The target is a bacterial DUF2493 domain-containing protein, and the starting design is a 68-residue helical minibinder. Every structure and outcome here comes from a prediction model, not from measurement, and real binding may differ.

Target sequence: MMRIGVTGSRYPRPNQILDSLRRILIEKGATELHHGDCLGFDAQAHDLAASMGIRTVAHPPQDPRMRAFKDADEIRSPLPYLDRNRNIVAESEYIVAAPDGPERVRSGTWATVRYAKRTRVRGIVLADRTKTDHECVADCVADHPTGHLSY

Starting design: MSELARRVRARVEEATATPWEYPGDPDEARDQIVAEVVHDVAEEDPRLARPEDREAIRRTAREILRER

Residues numbered up to 68 below are the binder's, and all higher numbers are the target's. A binder loop runs along a target strand, with Glu21 making backbone hydrogen bonds to Gly123 and Val125. Beside it, Trp20 settles among the target's Ile95, Val113, Ala116, Lys117 and that same strand. The binder's second helix crosses Trp110 and offers Glu28, Glu36 and Asp40 to the target's positively charged Arg129, Lys117, Arg114 and Arg118. This design is the first parent sequence, the best so far, on which replacements are made and against which they are judged.

What does His39Arg do, given that this second-helix histidine rests against the target's Arg104?

Result: The prediction is essentially unchanged, and the parent sequence stays. Arg39 forms a salt bridge with Glu103 but also comes close to Arg114, so attraction and repulsion may cancel.

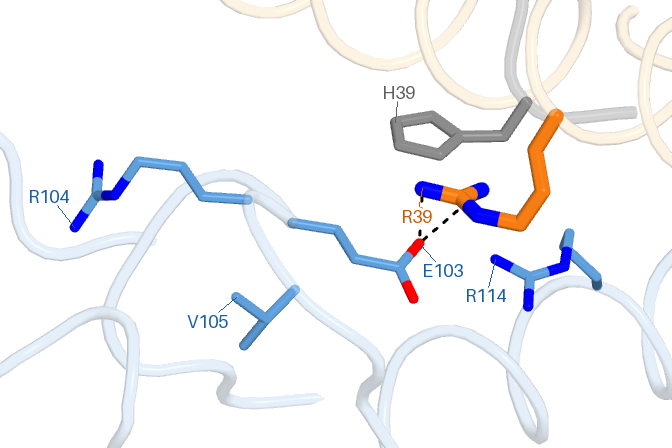
His39Arg near the target's Glu103, Arg104 and Arg114, with the old side chain gray, the new one orange and target residues blue. In every panel, a dashed line is a polar contact in that particular model; the text counts only contacts that most of the models share.

How does Gln32Val + Thr60Ile fare? Gln32, in the second helix, lies against the target's Trp110, while Thr60, in the third, has no steady contact.

Result: The predicted gain is large, and this design becomes the parent sequence. The binder shifts, Val32 meets Val125 and Ala127, His39 reaches Trp110, and Glu43 pairs with Arg114. Ile60 stays off the target. A small nonpolar side chain plausibly suits that nonpolar patch, though this design alone cannot separate the replacements.

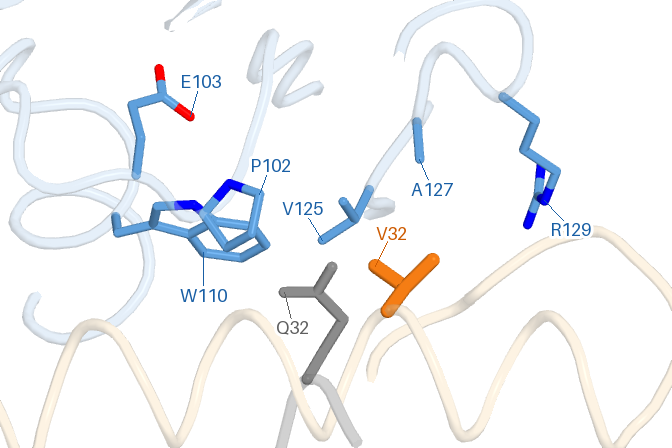
Gln32Val with the target's Trp110, Val125 and Ala127.

What about Glu21Ile + Arg54Gln? Glu21 bonds to the target strand through its backbone and leans on Ile124, and Arg54, in the third helix, only grazes Glu103.

Result: A large loss is predicted. Ile21 keeps the backbone bonds and the Ile124 contact, but Gln54 has no steady partner, and the binder moves, parting Pro23 from Ile124 and Val32 from Val125. The contacts do not reveal which replacement is responsible.

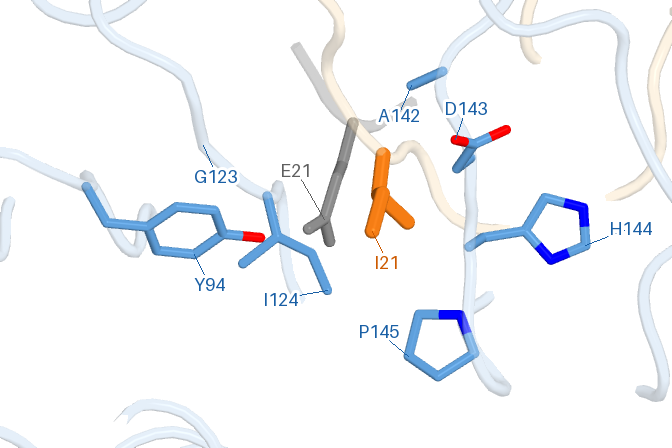
Glu21Ile with the target's Tyr94, Gly123 and Ile124.

What follows from Trp20Phe + Glu43Ser? Trp20 fills its pocket and hydrogen-bonds to the backbone of the target's Val121, while Glu43, in the second helix, pairs with Arg114.

Result: This design suffers a large predicted loss. Phe20 touches the same pocket residues but lacks the ring NH needed for the hydrogen bond, and Ser43 merely brushes Val105. The binder shifts, and Thr18 loses its bond to the Lys117 backbone. Either missing polar interaction could matter.

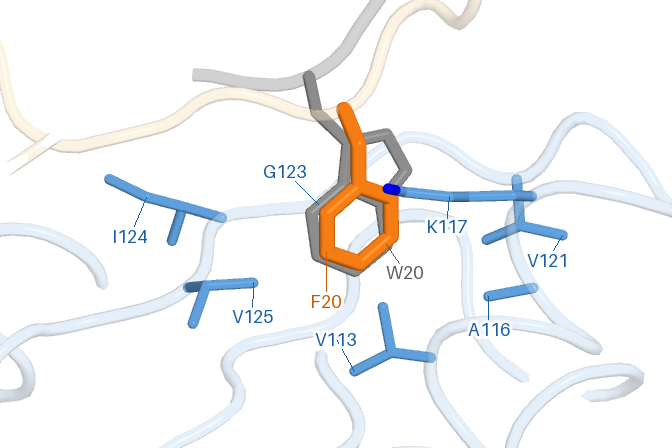
Trp20Phe among the target's Val113, Ala116, Lys117, Val121 and Val125.

How does the interface respond to Pro19Glu + His39Leu? The loop's Pro19 sits against the target's Arg122, and His39 against Trp110.

Result: The model predicts a large loss. Glu19 gains a salt bridge to Arg122, and Leu39 touches Glu103, Arg104, Val105 and Trp110, yet Thr18 again loses its bond to Lys117. Proline's rigidity may help shape the loop, although Leu39 could share the blame.

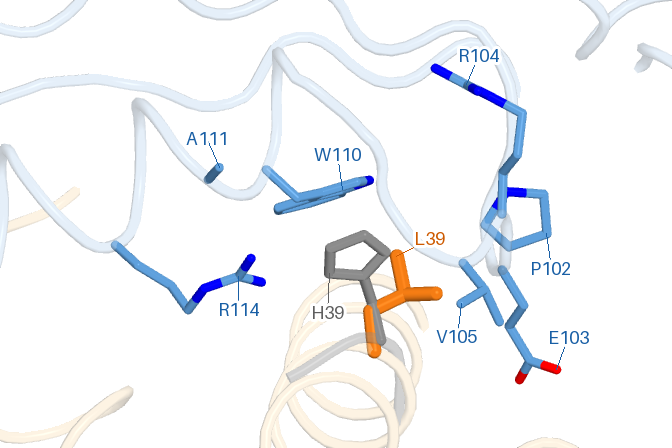
His39Leu with the target's Glu103, Arg104, Val105 and Trp110.

What happens with Asp40Asn alone, where the second-helix aspartate forms a salt bridge with the target's Arg114?

Result: It brings a large predicted loss. Asn40 hydrogen-bonds to Arg118 instead, the binder shifts, Glu14 loses its salt bridge to Arg118, and Val32 leaves Val125. In this parent sequence, the charge at position 40 seems to help hold the binder in place.

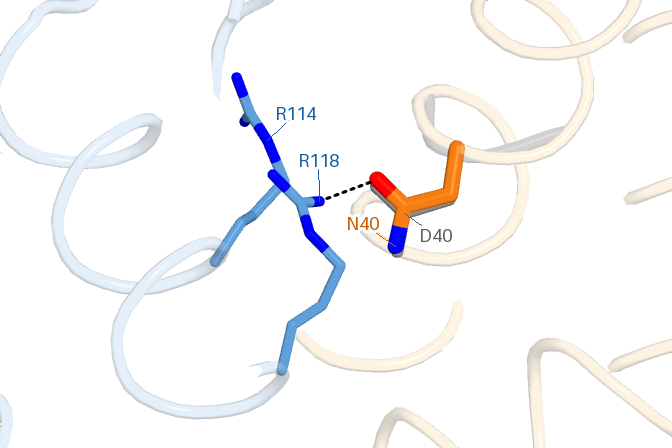
Asp40Asn with the target's Arg114 and Arg118.

And Glu14Arg + Asp40Gln? Glu14, in the first helix, touches the target's Arg114 and pairs with Arg118, while Asp40 pairs with Arg114.

Result: Here too the predicted loss is large. Arg14 finds no steady contact, Gln40 touches Arg114 without a salt bridge, and the binder is displaced. Removing two negative charges and adding a positive one probably suits this arginine-rich surface poorly.

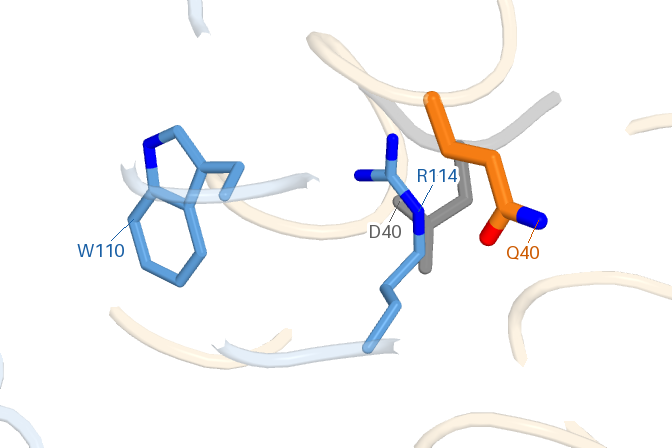
Asp40Gln with the target's Trp110 and Arg114.

What comes of Glu28Gly + Ala35Pro, both in the second helix? Glu28 makes only slight contact with the target's Arg129, and Ala35 rests on Pro102.

Result: The outcome is a large predicted loss. Neither new residue holds a steady contact, and as the binder shifts, Val32 leaves Ala127 and Glu36 leaves Trp110. Glycine makes a helix more flexible and proline interrupts its hydrogen bonding, so either may unsettle this one.

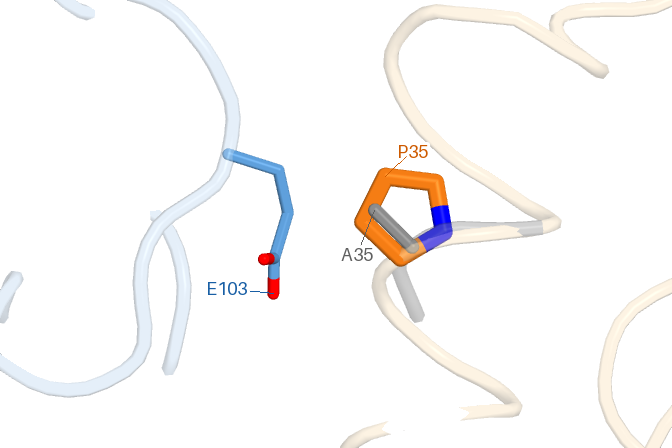
Ala35Pro with the target's Glu103.

Does Asp25Thr matter, when this loop aspartate has no steady contact with the target?

Result: There is a clear predicted gain, and the design becomes the parent sequence. Thr25 makes no steady contact either, and Asp40 actually loses its salt bridge to Arg114. The contacts do not explain the gain; an indirect effect on the loop is one possibility.

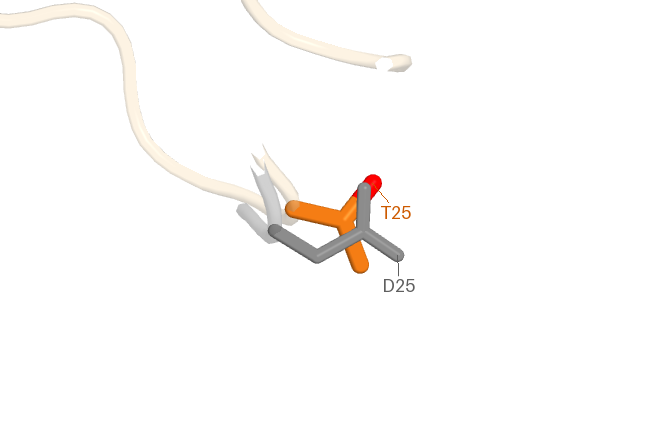
Asp25Thr, with no target residue close enough to be drawn.

Where does His39Met + Arg54Trp lead? His39 now touches the target's Arg106, Ser107 and Trp110 and hydrogen-bonds to the Ser107 backbone, while Arg54 lies against Val105.

Result: It leads to a clear predicted loss. Met39 contacts Arg104, Val105 and Trp110 but gives up the hydrogen bond, and Trp54 meets Glu103 and Val105. The added nonpolar bulk may be poor compensation for polar groups along this target loop, though the two effects are not separated.

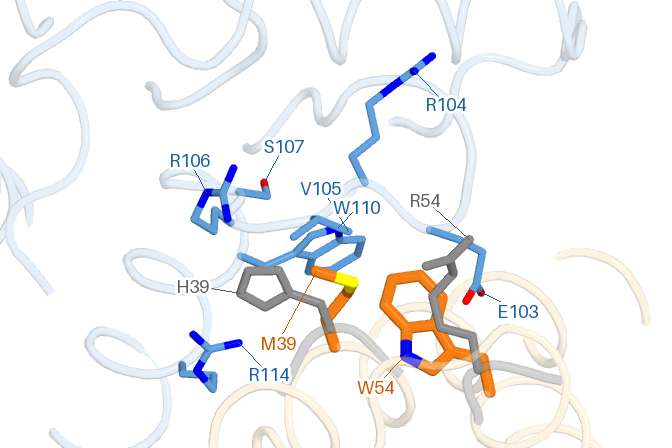
His39Met + Arg54Trp with the target's Glu103, Val105, Ser107 and Trp110.

What is the effect of Pro23Val, at a loop proline that sits against the target's Ile124?

Result: The model gives a large loss. Val23 keeps that contact and adds a backbone hydrogen bond with Val125, but the binder shifts, separating Val32 from Ala127 and His39 from Ser107. The proline ring probably fixes a loop shape worth more than the extra bond.

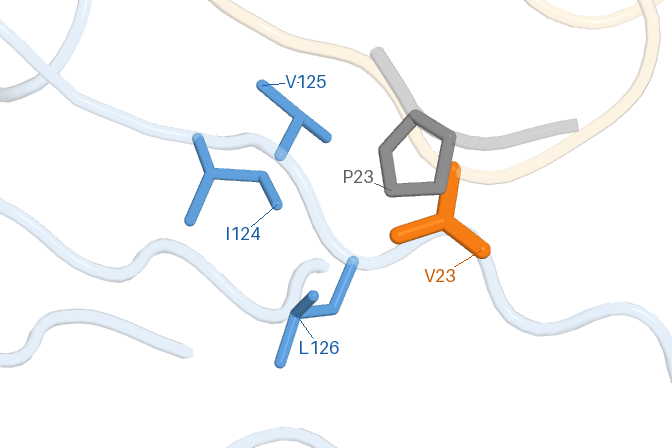
Pro23Val beside the target's Ile124, Val125 and Leu126.

What does Val32Gln do, restoring the original residue where valine touches the target's Val125 and Ala127?

Result: A large predicted loss follows. Gln32 turns to Trp110 and bonds to the Glu103 backbone, while the shifted binder loses the Glu14 bridge to Arg118 and the Thr18 bond to Lys117. Since Ile60 is still present, this isolates the value of Val32, which likely seats the helix against the target strand.

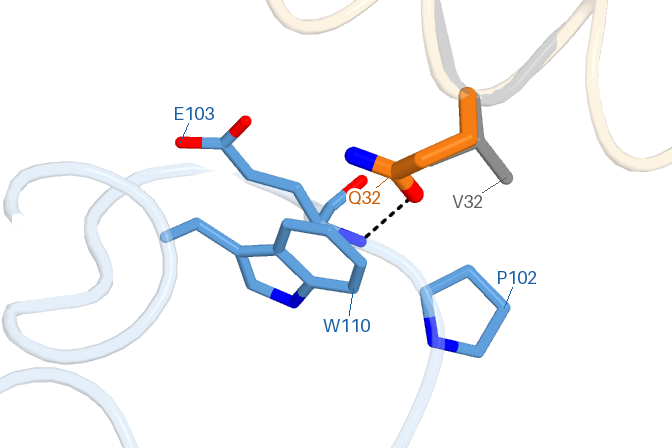
Val32Gln with the target's Pro102, Glu103 and Trp110.

How does Glu28Gly behave on its own, now that Glu28 forms a salt bridge with the target's Arg129?

Result: The predicted loss is large. Gly28 manages a backbone hydrogen bond to Arg129, but the charge pairing is gone. With no other contact changes apparent, the lost side chain, a looser helix or both are the likely cause.

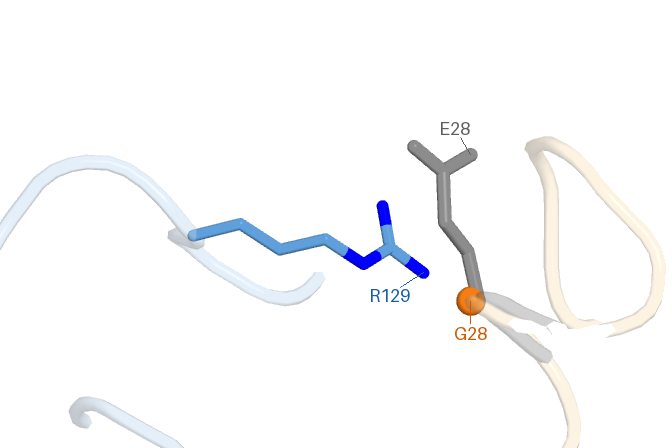
Glu28Gly with the target's Arg129.

What should we expect of Val32Ile + Glu36Leu? Val32 contacts the target's Val125 and Ala127, and Glu36, a helical turn away, touches Trp110 and pairs with Lys117.

Result: This pair produces a large predicted loss. Ile32 moves over to Trp110, and Leu36 touches Glu103, Trp110, Arg114 and Lys117 without any salt bridge. The binder shifts, and Thr18 lets go of Lys117. Isoleucine may be too big for valine's place, or leucine may be ill suited to such charged neighbors.

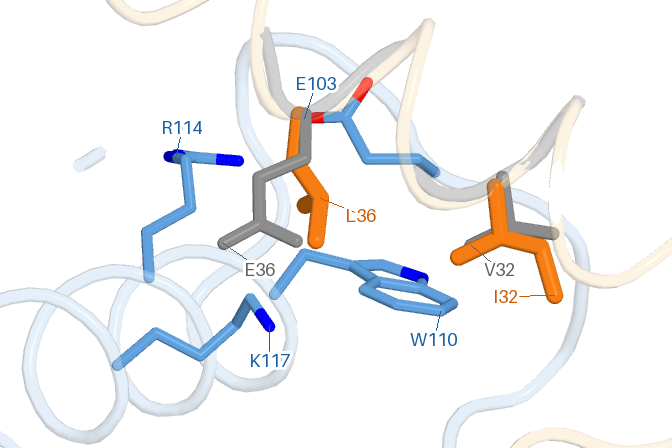
Val32Ile + Glu36Leu with the target's Glu103, Trp110, Arg114 and Lys117.

How does Ala35Val + Asp40Asn turn out? In the current parent sequence, Ala35 just skims the target's Pro102, and Asp40 is only lightly in touch with Trp110 and Arg114.

Result: A clear gain is predicted, making this the parent sequence. Val35 nestles against Pro102 and Trp110, and Asn40 lies along Arg114. Valine plausibly fills space that alanine leaves open. Asp40Asn was costly earlier, but here it has no salt bridge to break, which may explain the difference. Neither replacement is tested alone in this background.

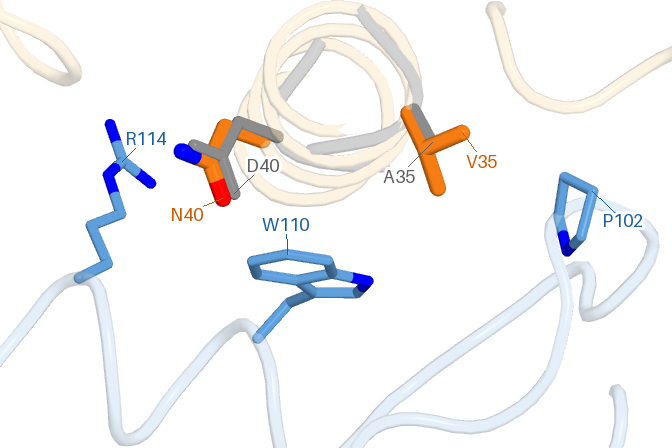
Ala35Val + Asp40Asn with the target's Pro102, Trp110 and Arg114.

What does Ala49Met offer, at a loop alanine in glancing contact with the target's Val105?

Result: The prediction holds level, and the parent sequence is retained. Met49 makes fuller contact with Val105, but extra contact at this edge seems to add little.

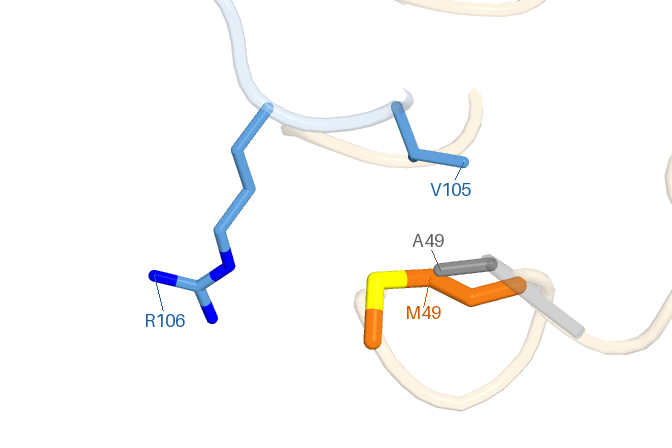
Ala49Met with the target's Val105 and Arg106.

The best design overall carries Asp25Thr + Gln32Val + Ala35Val + Asp40Asn + Thr60Ile. It shows a large predicted gain over the start, and its interface is modelled with confidence.

Final design: MSELARRVRARVEEATATPWEYPGTPDEARDVIVVEVVHNVAEEDPRLARPEDREAIRRIAREILRER

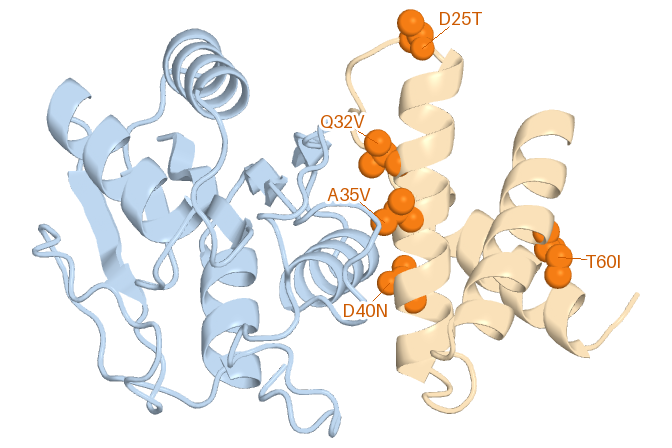
The final complex, with the target pale blue, the binder pale orange and the side chains that differ from the start as orange spheres.

What, then, does this target want from a binder? The predictions favor a loop that pairs with the target strand through the backbone of residue 21, sets Trp20 in the pocket beside Val113 and Ala116, and keeps Pro23, and perhaps Pro19, for shape. On the second helix they favor compact nonpolar side chains, with valine at 32 facing Val125 and Ala127 and valine at 35 facing Pro102 and Trp110. Around these they favor acidic partners for the target's positive charges: Glu28 for Arg129, Glu36 for Lys117, and Glu14, Glu43 and Glu44 for Arg114 and Arg118. Of these, only Glu28 is tested alone.

Histidine or arginine serves at position 39, the preference at 40 appears to depend on whether it forms a salt bridge, and threonine is favored at 25 despite making no steady contact. The predictions argue against glycine or proline in the second helix, a longer side chain at 32, and trading engaged polar groups for nonpolar bulk. They also discourage adding a local bond at the expense of the way the loop and helix sit together on the target.